# Editing an antibody Fv against peptidyl-tRNA hydrolase

The target was peptidyl-tRNA hydrolase from Aeropyrum pernix.

Target (residues unprefixed): MTGEGYKQAIVVRRDLGMGRGKAAAQAAHASCEAVFLILESGRPEWRRWLEMWRLQGQAKVVLRVESLAELQEVYSKAVEEGLPASFVRDAGKTQLEPGTPTAAAVGPAPSRLVDRITGGLKLF

Starting Fv (heavy chain H:, light chain L:, each numbered sequentially): VH: QVQLVQSGAEVKKPGASVKVSCKAFGYTFLDYNIHWVRQAPGQGLEWVGWINAGDGDTNYAQKFQGRVTMTRDTSISTAYMELSRLRSDDTAVYYCARAKHHTGILDIWGQGTMVTVSS VL: DIQMTQSPSSVSASVGDRVTIACRASESINVMLNWYQQRPGKAPQLLIYAAMFLKSGVPSRFSGSGSGTDFTLTINSLQPEDFATYYCQQNKKAPITFGGGTKLEIK

Predicted starting complex, target first:
Amino acid sequence: MTGEGYKQAIVVRRDLGMGRGKAAAQAAHASCEAVFLILESGRPEWRRWLEMWRLQGQAKVVLRVESLAELQEVYSKAVEEGLPASFVRDAGKTQLEPGTPTAAAVGPAPSRLVDRITGGLKLF
Amino acid sequence: QVQLVQSGAEVKKPGASVKVSCKAFGYTFLDYNIHWVRQAPGQGLEWVGWINAGDGDTNYAQKFQGRVTMTRDTSISTAYMELSRLRSDDTAVYYCARAKHHTGILDIWGQGTMVTVSS
Amino acid sequence: DIQMTQSPSSVSASVGDRVTIACRASESINVMLNWYQQRPGKAPQLLIYAAMFLKSGVPSRFSGSGSGTDFTLTINSLQPEDFATYYCQQNKKAPITFGGGTKLEIK
Repeated sequence: MTGEGYKQAIVVRRDLGMGRGKAAAQAAHASCEAVFLILESGRPEWRRWLEMWRLQGQAKVVLRVESLAELQEVYSKAVEEGLPASFVRDAGKTQLEPGTPTAAAVGPAPSRLVDRITGGLKLF
Repeated sequence: QVQLVQSGAEVKKPGASVKVSCKAFGYTFLDYNIHWVRQAPGQGLEWVGWINAGDGDTNYAQKFQGRVTMTRDTSISTAYMELSRLRSDDTAVYYCARAKHHTGILDIWGQGTMVTVSS
Repeated sequence: DIQMTQSPSSVSASVGDRVTIACRASESINVMLNWYQQRPGKAPQLLIYAAMFLKSGVPSRFSGSGSGTDFTLTINSLQPEDFATYYCQQNKKAPITFGGGTKLEIK
């Protein structure tokens, strides 16, 4: 695996019409939850990917989807492929209903594996 | 067709060991963990541990640490679970099940192997 | 270790009914919860993974929901073949743990 790049893809629902600050917070929440999962789960290969990603500068890309179904598909594929991933919901303090799914993260993991899941998505 | 086929039923005396096999068909054996889960008569499911078929790494439930050994033979796509120093409360059906590495999602199960421990 | 508690331990219902089975984790497991069906005398079979996604081939009358500590499995329009025991299982961390099971009996 010499020279392999590592990244985290963060996928945000644009269809919800979140303001910039809210969307940024949900993206950050998804990113952190994926990292917490790795740290709490005790899976050595995920921990190695996390360490490599950190050493390489924690590359992130923020992408968008336009529906709950698209968000769910991204997450389910990441889970099926054994990638660390998160699926986050909003607390519903304002215009969103409590528990509304807002974002997901895929990785940190080898870029080629992350791209298999998210490579067709547009930037947010 | 993806399946896991286990060895036949075993009757053992307390203090003995049993080795159950689990042969994989129809998929890339090296890409999955094989988990072992047991079910005592009339009871629920209890996780024993897993082996990574690719690298042979293992993880055992604390209850079985020191009594269980999981191995695999990649040339015949077969995983094994050996449980030693058997006692009557080890009587159960022992299942193998696969999970893609890192997932812990048991998507295909073997048919089960009944292990009876009696004097 | 993460303890998984299922309720009820058994339920009796009629064909066509909607049945809901609950599962609670002793700590947050995000959505890392799976549901299995075990028919009498058979191995368990995966129904739902990541709390909400149906395994390929599972009928759409099954659904799952929840996150954090509280999860539900719902069977809409119960069919005779749904007579089985249902288990939840967390896959957040080792040791992998199962709920105690819910036996569904069709009246």

All structures and outcomes below came from computational prediction, and none was measured in an assay.

## Round 1

H:His102Gly + H:Thr103Ala + L:Lys92Leu + L:Lys93Arg was predicted to be deleterious. In CDR-H3, glycine kept the backbone hydrogen bond to Arg43 but lost histidine's contacts with Glu45 and Trp46. In CDR-L3, L:Leu92 gave up a salt bridge to Glu40. Either loss may have mattered, and the starting Fv remained the working design.

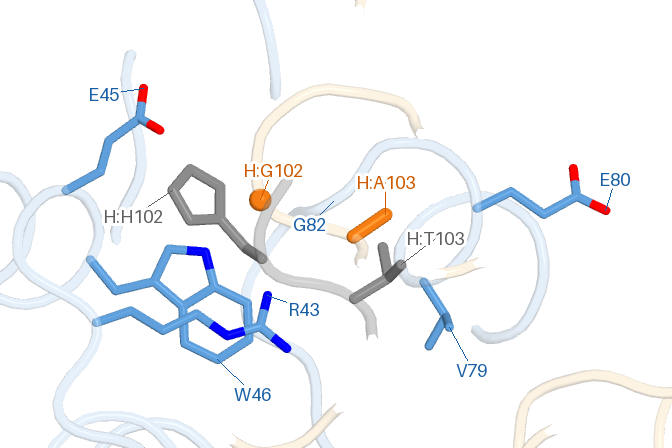
H:His102Gly + H:Thr103Ala near Arg43, Glu45 and Trp46, with old side chains gray, new ones orange and target residues blue. Here and below, any dashes link polar atoms that lie close in one sampled model; the text counts only contacts that most of the models share.

## Round 2

Predicted affinity decreased with H:His102Val + L:Val31Ile + L:Ala94Asp. The short, branched valine lay against Arg43 instead of Glu45 and Trp46, and H:Lys100 lost its salt bridge to Glu81. A new contact between L:Ile31 and Phe87 apparently did not compensate.

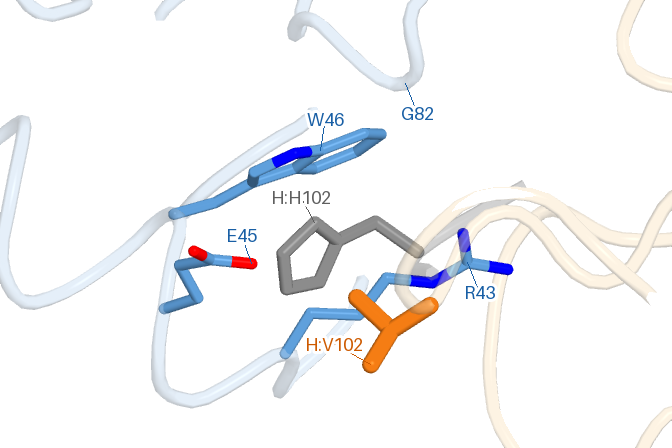
H:His102Val beside Arg43, Glu45 and Trp46.

## Round 3

H:Thr103Arg + L:Met32Val + L:Lys92Gln was predicted to destabilize the complex greatly. The original residues had engaged Arg43, Leu37 and Glu40. An arginine near Arg43 might have been repelled, but the variant could not be placed reliably, leaving the cause unknown.

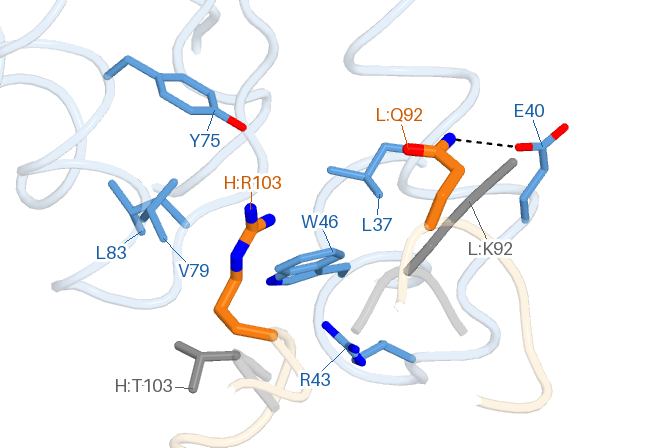
H:Thr103Arg + L:Lys92Gln with Leu37, Glu40 and Arg43.

## Round 4

H:Asn33Asp + H:His102Gly + H:Thr103Ala + L:Ala94Leu was predicted to be neutral and was not kept. Glycine again gave up Glu45 and Trp46. A new backbone hydrogen bond between L:Leu94 and Ser41, absent in round 1, and the retained L:Lys92 may have offset that loss.

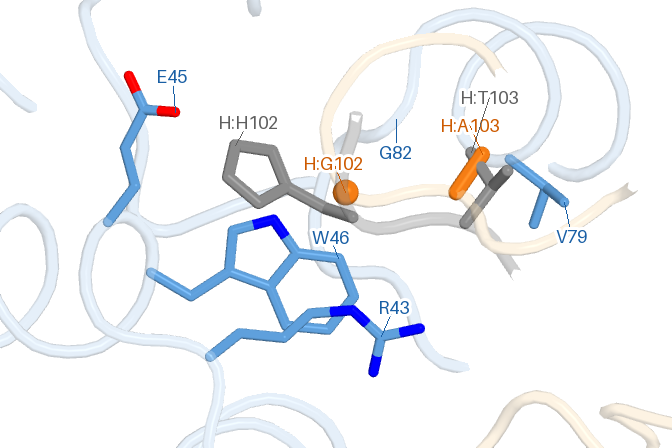
H:His102Gly + H:Thr103Ala near Arg43, Glu45 and Trp46.

## Round 5

H:Thr103Glu + H:Gly104Asp + L:Lys93Gln left predicted affinity about the same and was set aside. H:Asp104 paired with the positive charge of Arg43, and H:Glu103 hydrogen-bonded to the Gly82 backbone. However, the salt bridge from H:Lys100 to Glu81 disappeared, suggesting an even trade.

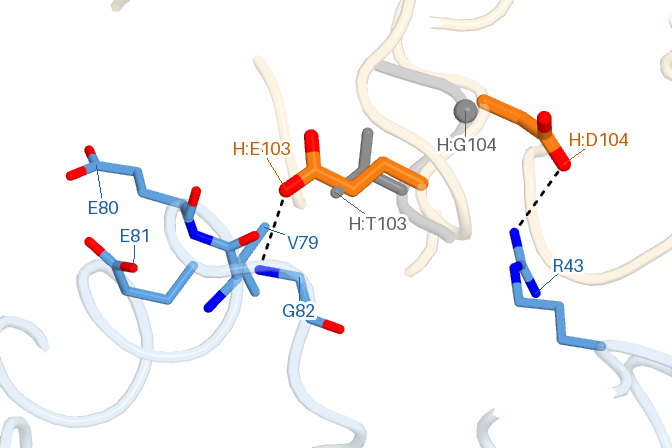
H:Thr103Glu + H:Gly104Asp with Arg43, Glu81 and Gly82.

## Round 6

With H:Ile105Phe + L:Met32Leu + L:Phe53Tyr + L:Lys93Thr, the Fv was expected to be a much weaker binder. In CDR-L2, L:Phe53 had rested on the helix bearing Gln72, Tyr75 and Ser76, while H:Ile105 had grazed Val79. Larger residues may have crowded that helix, though no dependable structure emerged to show it.

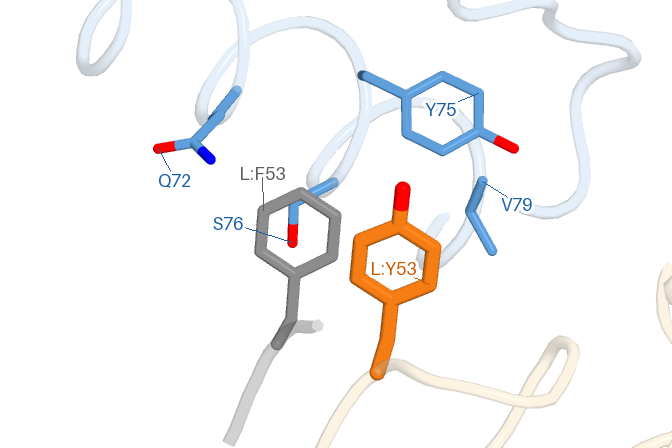
L:Phe53Tyr beside Gln72, Tyr75 and Ser76.

## Round 7

H:Asn33Asp + H:His102Leu + L:Phe53Asn made little difference to predicted affinity and was dropped. Leucine touched Arg43 and Glu45 but not Trp46, while neighboring H:His101 took over hydrogen bonding to Glu45. L:Asn53 exchanged the ring's broad packing for a hydrogen bond to Gln72. Gains and losses may have canceled.

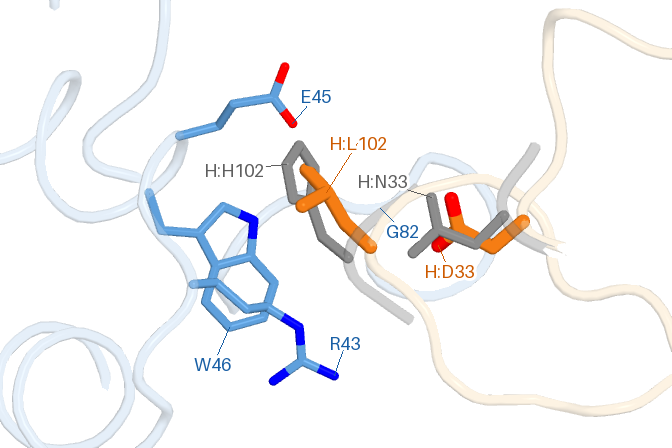
H:His102Leu + H:Asn33Asp with Arg43, Glu45 and Trp46.

## Round 8

The H:Thr103Ala + L:Phe53Asn + L:Lys92Leu variant was predicted to bind more weakly. L:Asn53 hydrogen-bonded to Ser76 but no longer covered the helix, and L:Leu92 touched Glu40 without pairing with its charge. H:His102 also lost its hydrogen bond to Glu45. These losses plausibly added up.

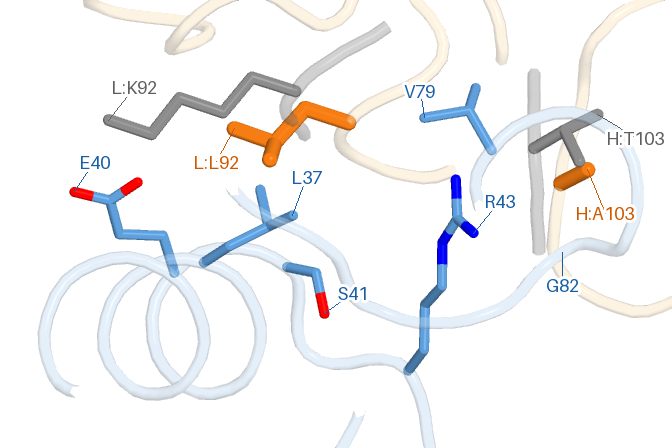
L:Lys92Leu + H:Thr103Ala near Glu40, Ser41 and Arg43.

## Round 9

H:His101Leu + L:Met32Tyr + L:Tyr49Trp + L:Asn91Tyr was predicted to be strongly deleterious. Framework residue L:Tyr49 had lain against Val79 and hydrogen-bonded to Glu80, while L:Asn91 had engaged Arg43. Enlarging several interface residues at once may have caused crowding, but the modelled complex was too uncertain to tell.

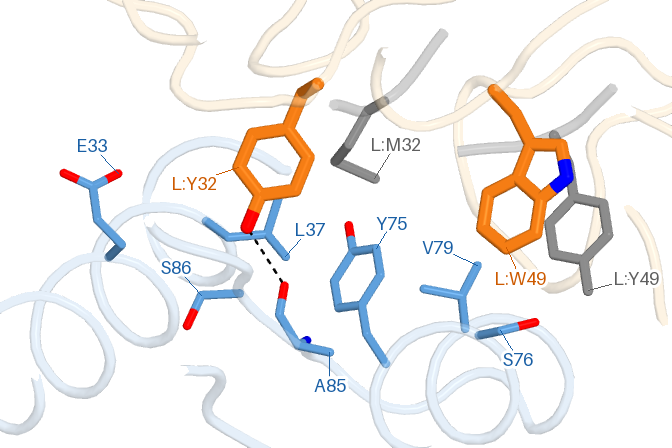
L:Met32Tyr + L:Tyr49Trp with Leu37, Tyr75 and Val79.

## Round 10

H:His102Leu + L:Asn30Met + L:Ile96Leu was predicted to be strongly beneficial and gave the new working design. H:Leu102 kept the backbone bond to Arg43 and nestled among Arg43, Glu45, Trp46, Trp49 and Gly82. In CDR-L1, L:Met30 reached Leu37, whereas asparagine had hardly met the target. L:Leu96 made no lasting contact.

Burial of nonpolar surface probably helped. No edit was isolated, however, and the same leucine had missed both tryptophans in round 7.

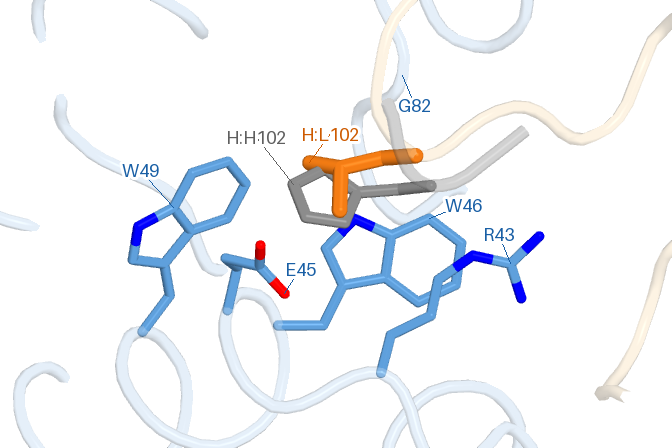
H:His102Leu among Arg43, Glu45, Trp46 and Trp49.

## Round 11

Predicted affinity held roughly steady with H:Leu102Gly + L:Val31Leu + L:Met32Arg + L:Ala94Glu, which was not kept. Glycine surrendered leucine's packing. Perhaps in compensation, L:Leu31 reached Phe87 and L:Arg32 hydrogen-bonded to the Ala85 backbone, despite lying near the like charge of Arg43.

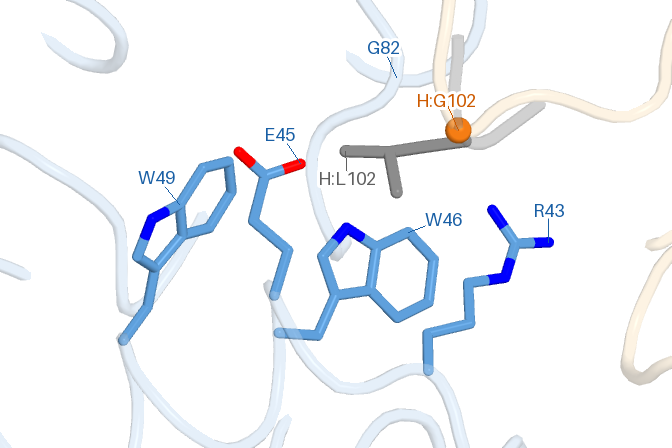
H:Leu102Gly beside Arg43, Trp46 and Trp49.

## Round 12

H:Leu102Asp + H:Thr103Glu + L:Phe53Ile sharply decreased predicted affinity. Aspartate lost the tryptophan contacts and put a negative charge near Glu45, probably a poor match. L:Ile53 no longer reached Gln72, and L:Tyr49 lost its hold on Glu80.

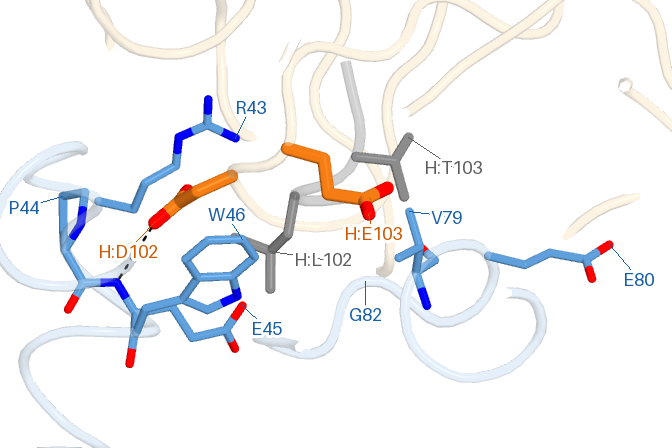
H:Leu102Asp + H:Thr103Glu with Arg43, Glu45 and Val79.

## Round 13

H:Thr103Ala + L:Lys92Leu + L:Lys93Arg was predicted to be neutral, leaving the working design unchanged. L:Leu92 lay against Glu40 and Ser41, while L:Arg93 took over the salt bridge to Glu40. A neighboring position could apparently supply the lost charge.

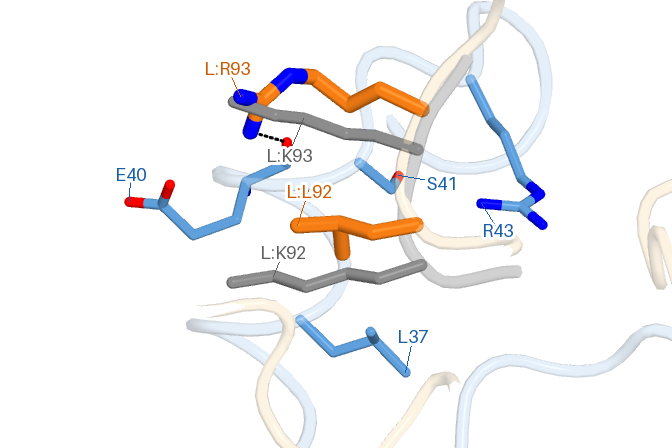
L:Lys92Leu + L:Lys93Arg near Glu40 and Ser41.

## Round 14

H:Gly104Tyr + L:Met52Phe + L:Lys92Leu + L:Lys93Arg was predicted to stabilize the complex and was carried forward. H:Tyr104 leaned on Arg43, where glycine had made no steady contact, and L:Phe52 met Arg89 instead of Tyr75 and Phe87. Aromatic rings suit arginine's flat, charged end. Because the CDR-L3 pair had made similar contacts in neutral round 13, the rings were the likelier contributors, though neither was tested alone.

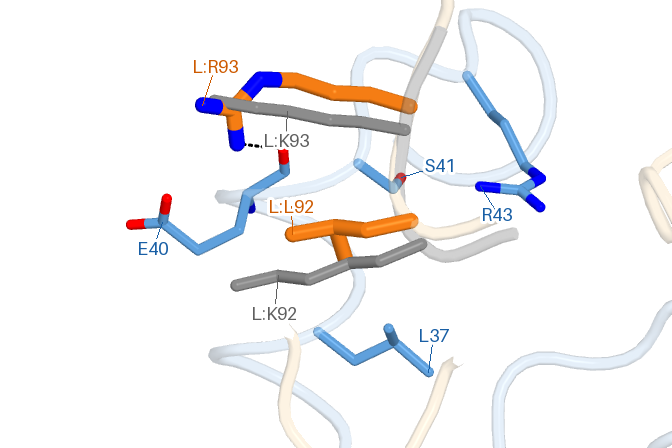
L:Lys92Leu + L:Lys93Arg with Glu40, Ser41 and Arg43.

## Round 15

Predicted affinity increased with H:Leu30Thr + H:Thr103Ala + L:Phe53Leu, and these edits joined the working design. L:Leu53 preserved the contacts with Gln72, Tyr75 and Ser76, while neither heavy-chain position engaged the target firmly. L:Phe52 gained Tyr75 and H:Lys100 settled against Glu81, but L:Arg93 lost its salt bridge. The contacts did not clearly explain the gain.

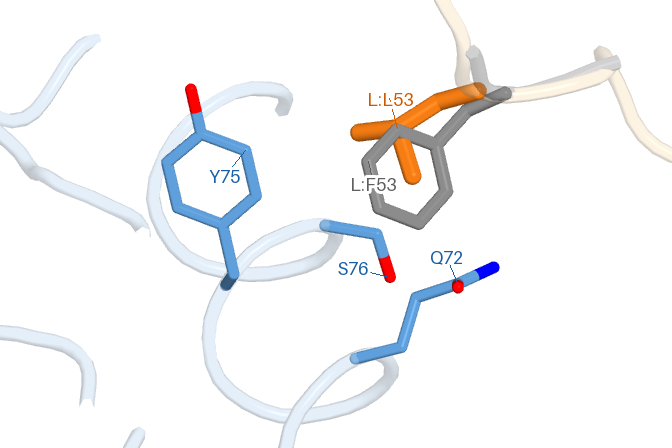
L:Phe53Leu beside Gln72, Tyr75 and Ser76.

## Round 16

The H:Leu102Gly + L:Met30Arg + L:Leu53Phe variant was predicted to bind far more weakly. L:Arg30 formed salt bridges with Glu33 and Glu40 but lost methionine's contact with Phe36. The packing of H:Leu102 vanished, as did the hydrogen bond from L:Tyr49 to Glu80. Since round 11 had tolerated glycine, the combination was probably responsible.

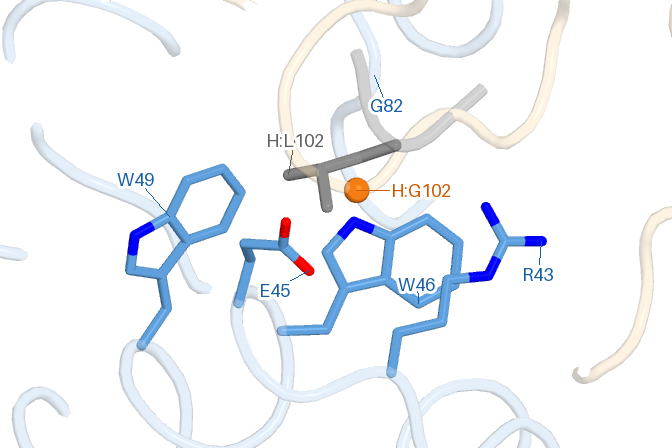
H:Leu102Gly near Arg43, Trp46 and Trp49.

## What the predictions favored

The best design came from round 15, combined the edits of rounds 10, 14 and 15, and was expected to be a much stronger binder than the starting Fv.

Final sequence: VH: QVQLVQSGAEVKKPGASVKVSCKAFGYTFTDYNIHWVRQAPGQGLEWVGWINAGDGDTNYAQKFQGRVTMTRDTSISTAYMELSRLRSDDTAVYYCARAKHLAYILDIWGQGTMVTVSS VL: DIQMTQSPSSVSASVGDRVTIACRASESIMVMLNWYQQRPGKAPQLLIYAAFLLKSGVPSRFSGSGSGTDFTLTINSLQPEDFATYYCQQNLRAPLTFGGGTKLEIK

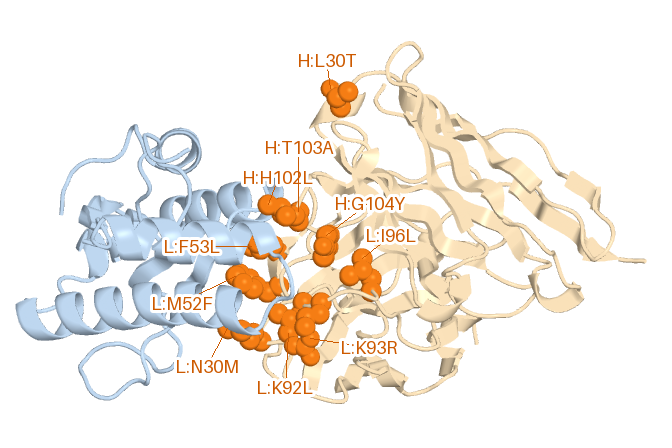
The final complex, with the target pale blue, the binder pale orange and side chains differing from the start as orange spheres.

The predictions favored nonpolar packing added around existing polar anchors. Near Arg43, Trp46 and Trp49, this meant leucine at H:102 and an aromatic ring at H:104. Methionines at L:30 and L:32 covered Leu37, while L:Phe52 and L:Leu53 covered the Tyr75 helix. Beside Glu40, leucine at L:92 fared best with arginine at L:93. The anchors were backbone hydrogen bonds from H:102, L:91 and L:92 to Arg43, the salt bridge from H:Lys100 to Glu81, and the hydrogen bond from L:Tyr49 to Glu80.

The predictions disfavored combinations that put aspartate or valine at H:102, broke the bond between L:Tyr49 and Glu80, or placed valine, leucine or tyrosine at L:32. New salt bridges did not reliably raise predicted affinity. Every round combined edits, so these preferences remained inferences that depended on the surrounding residues.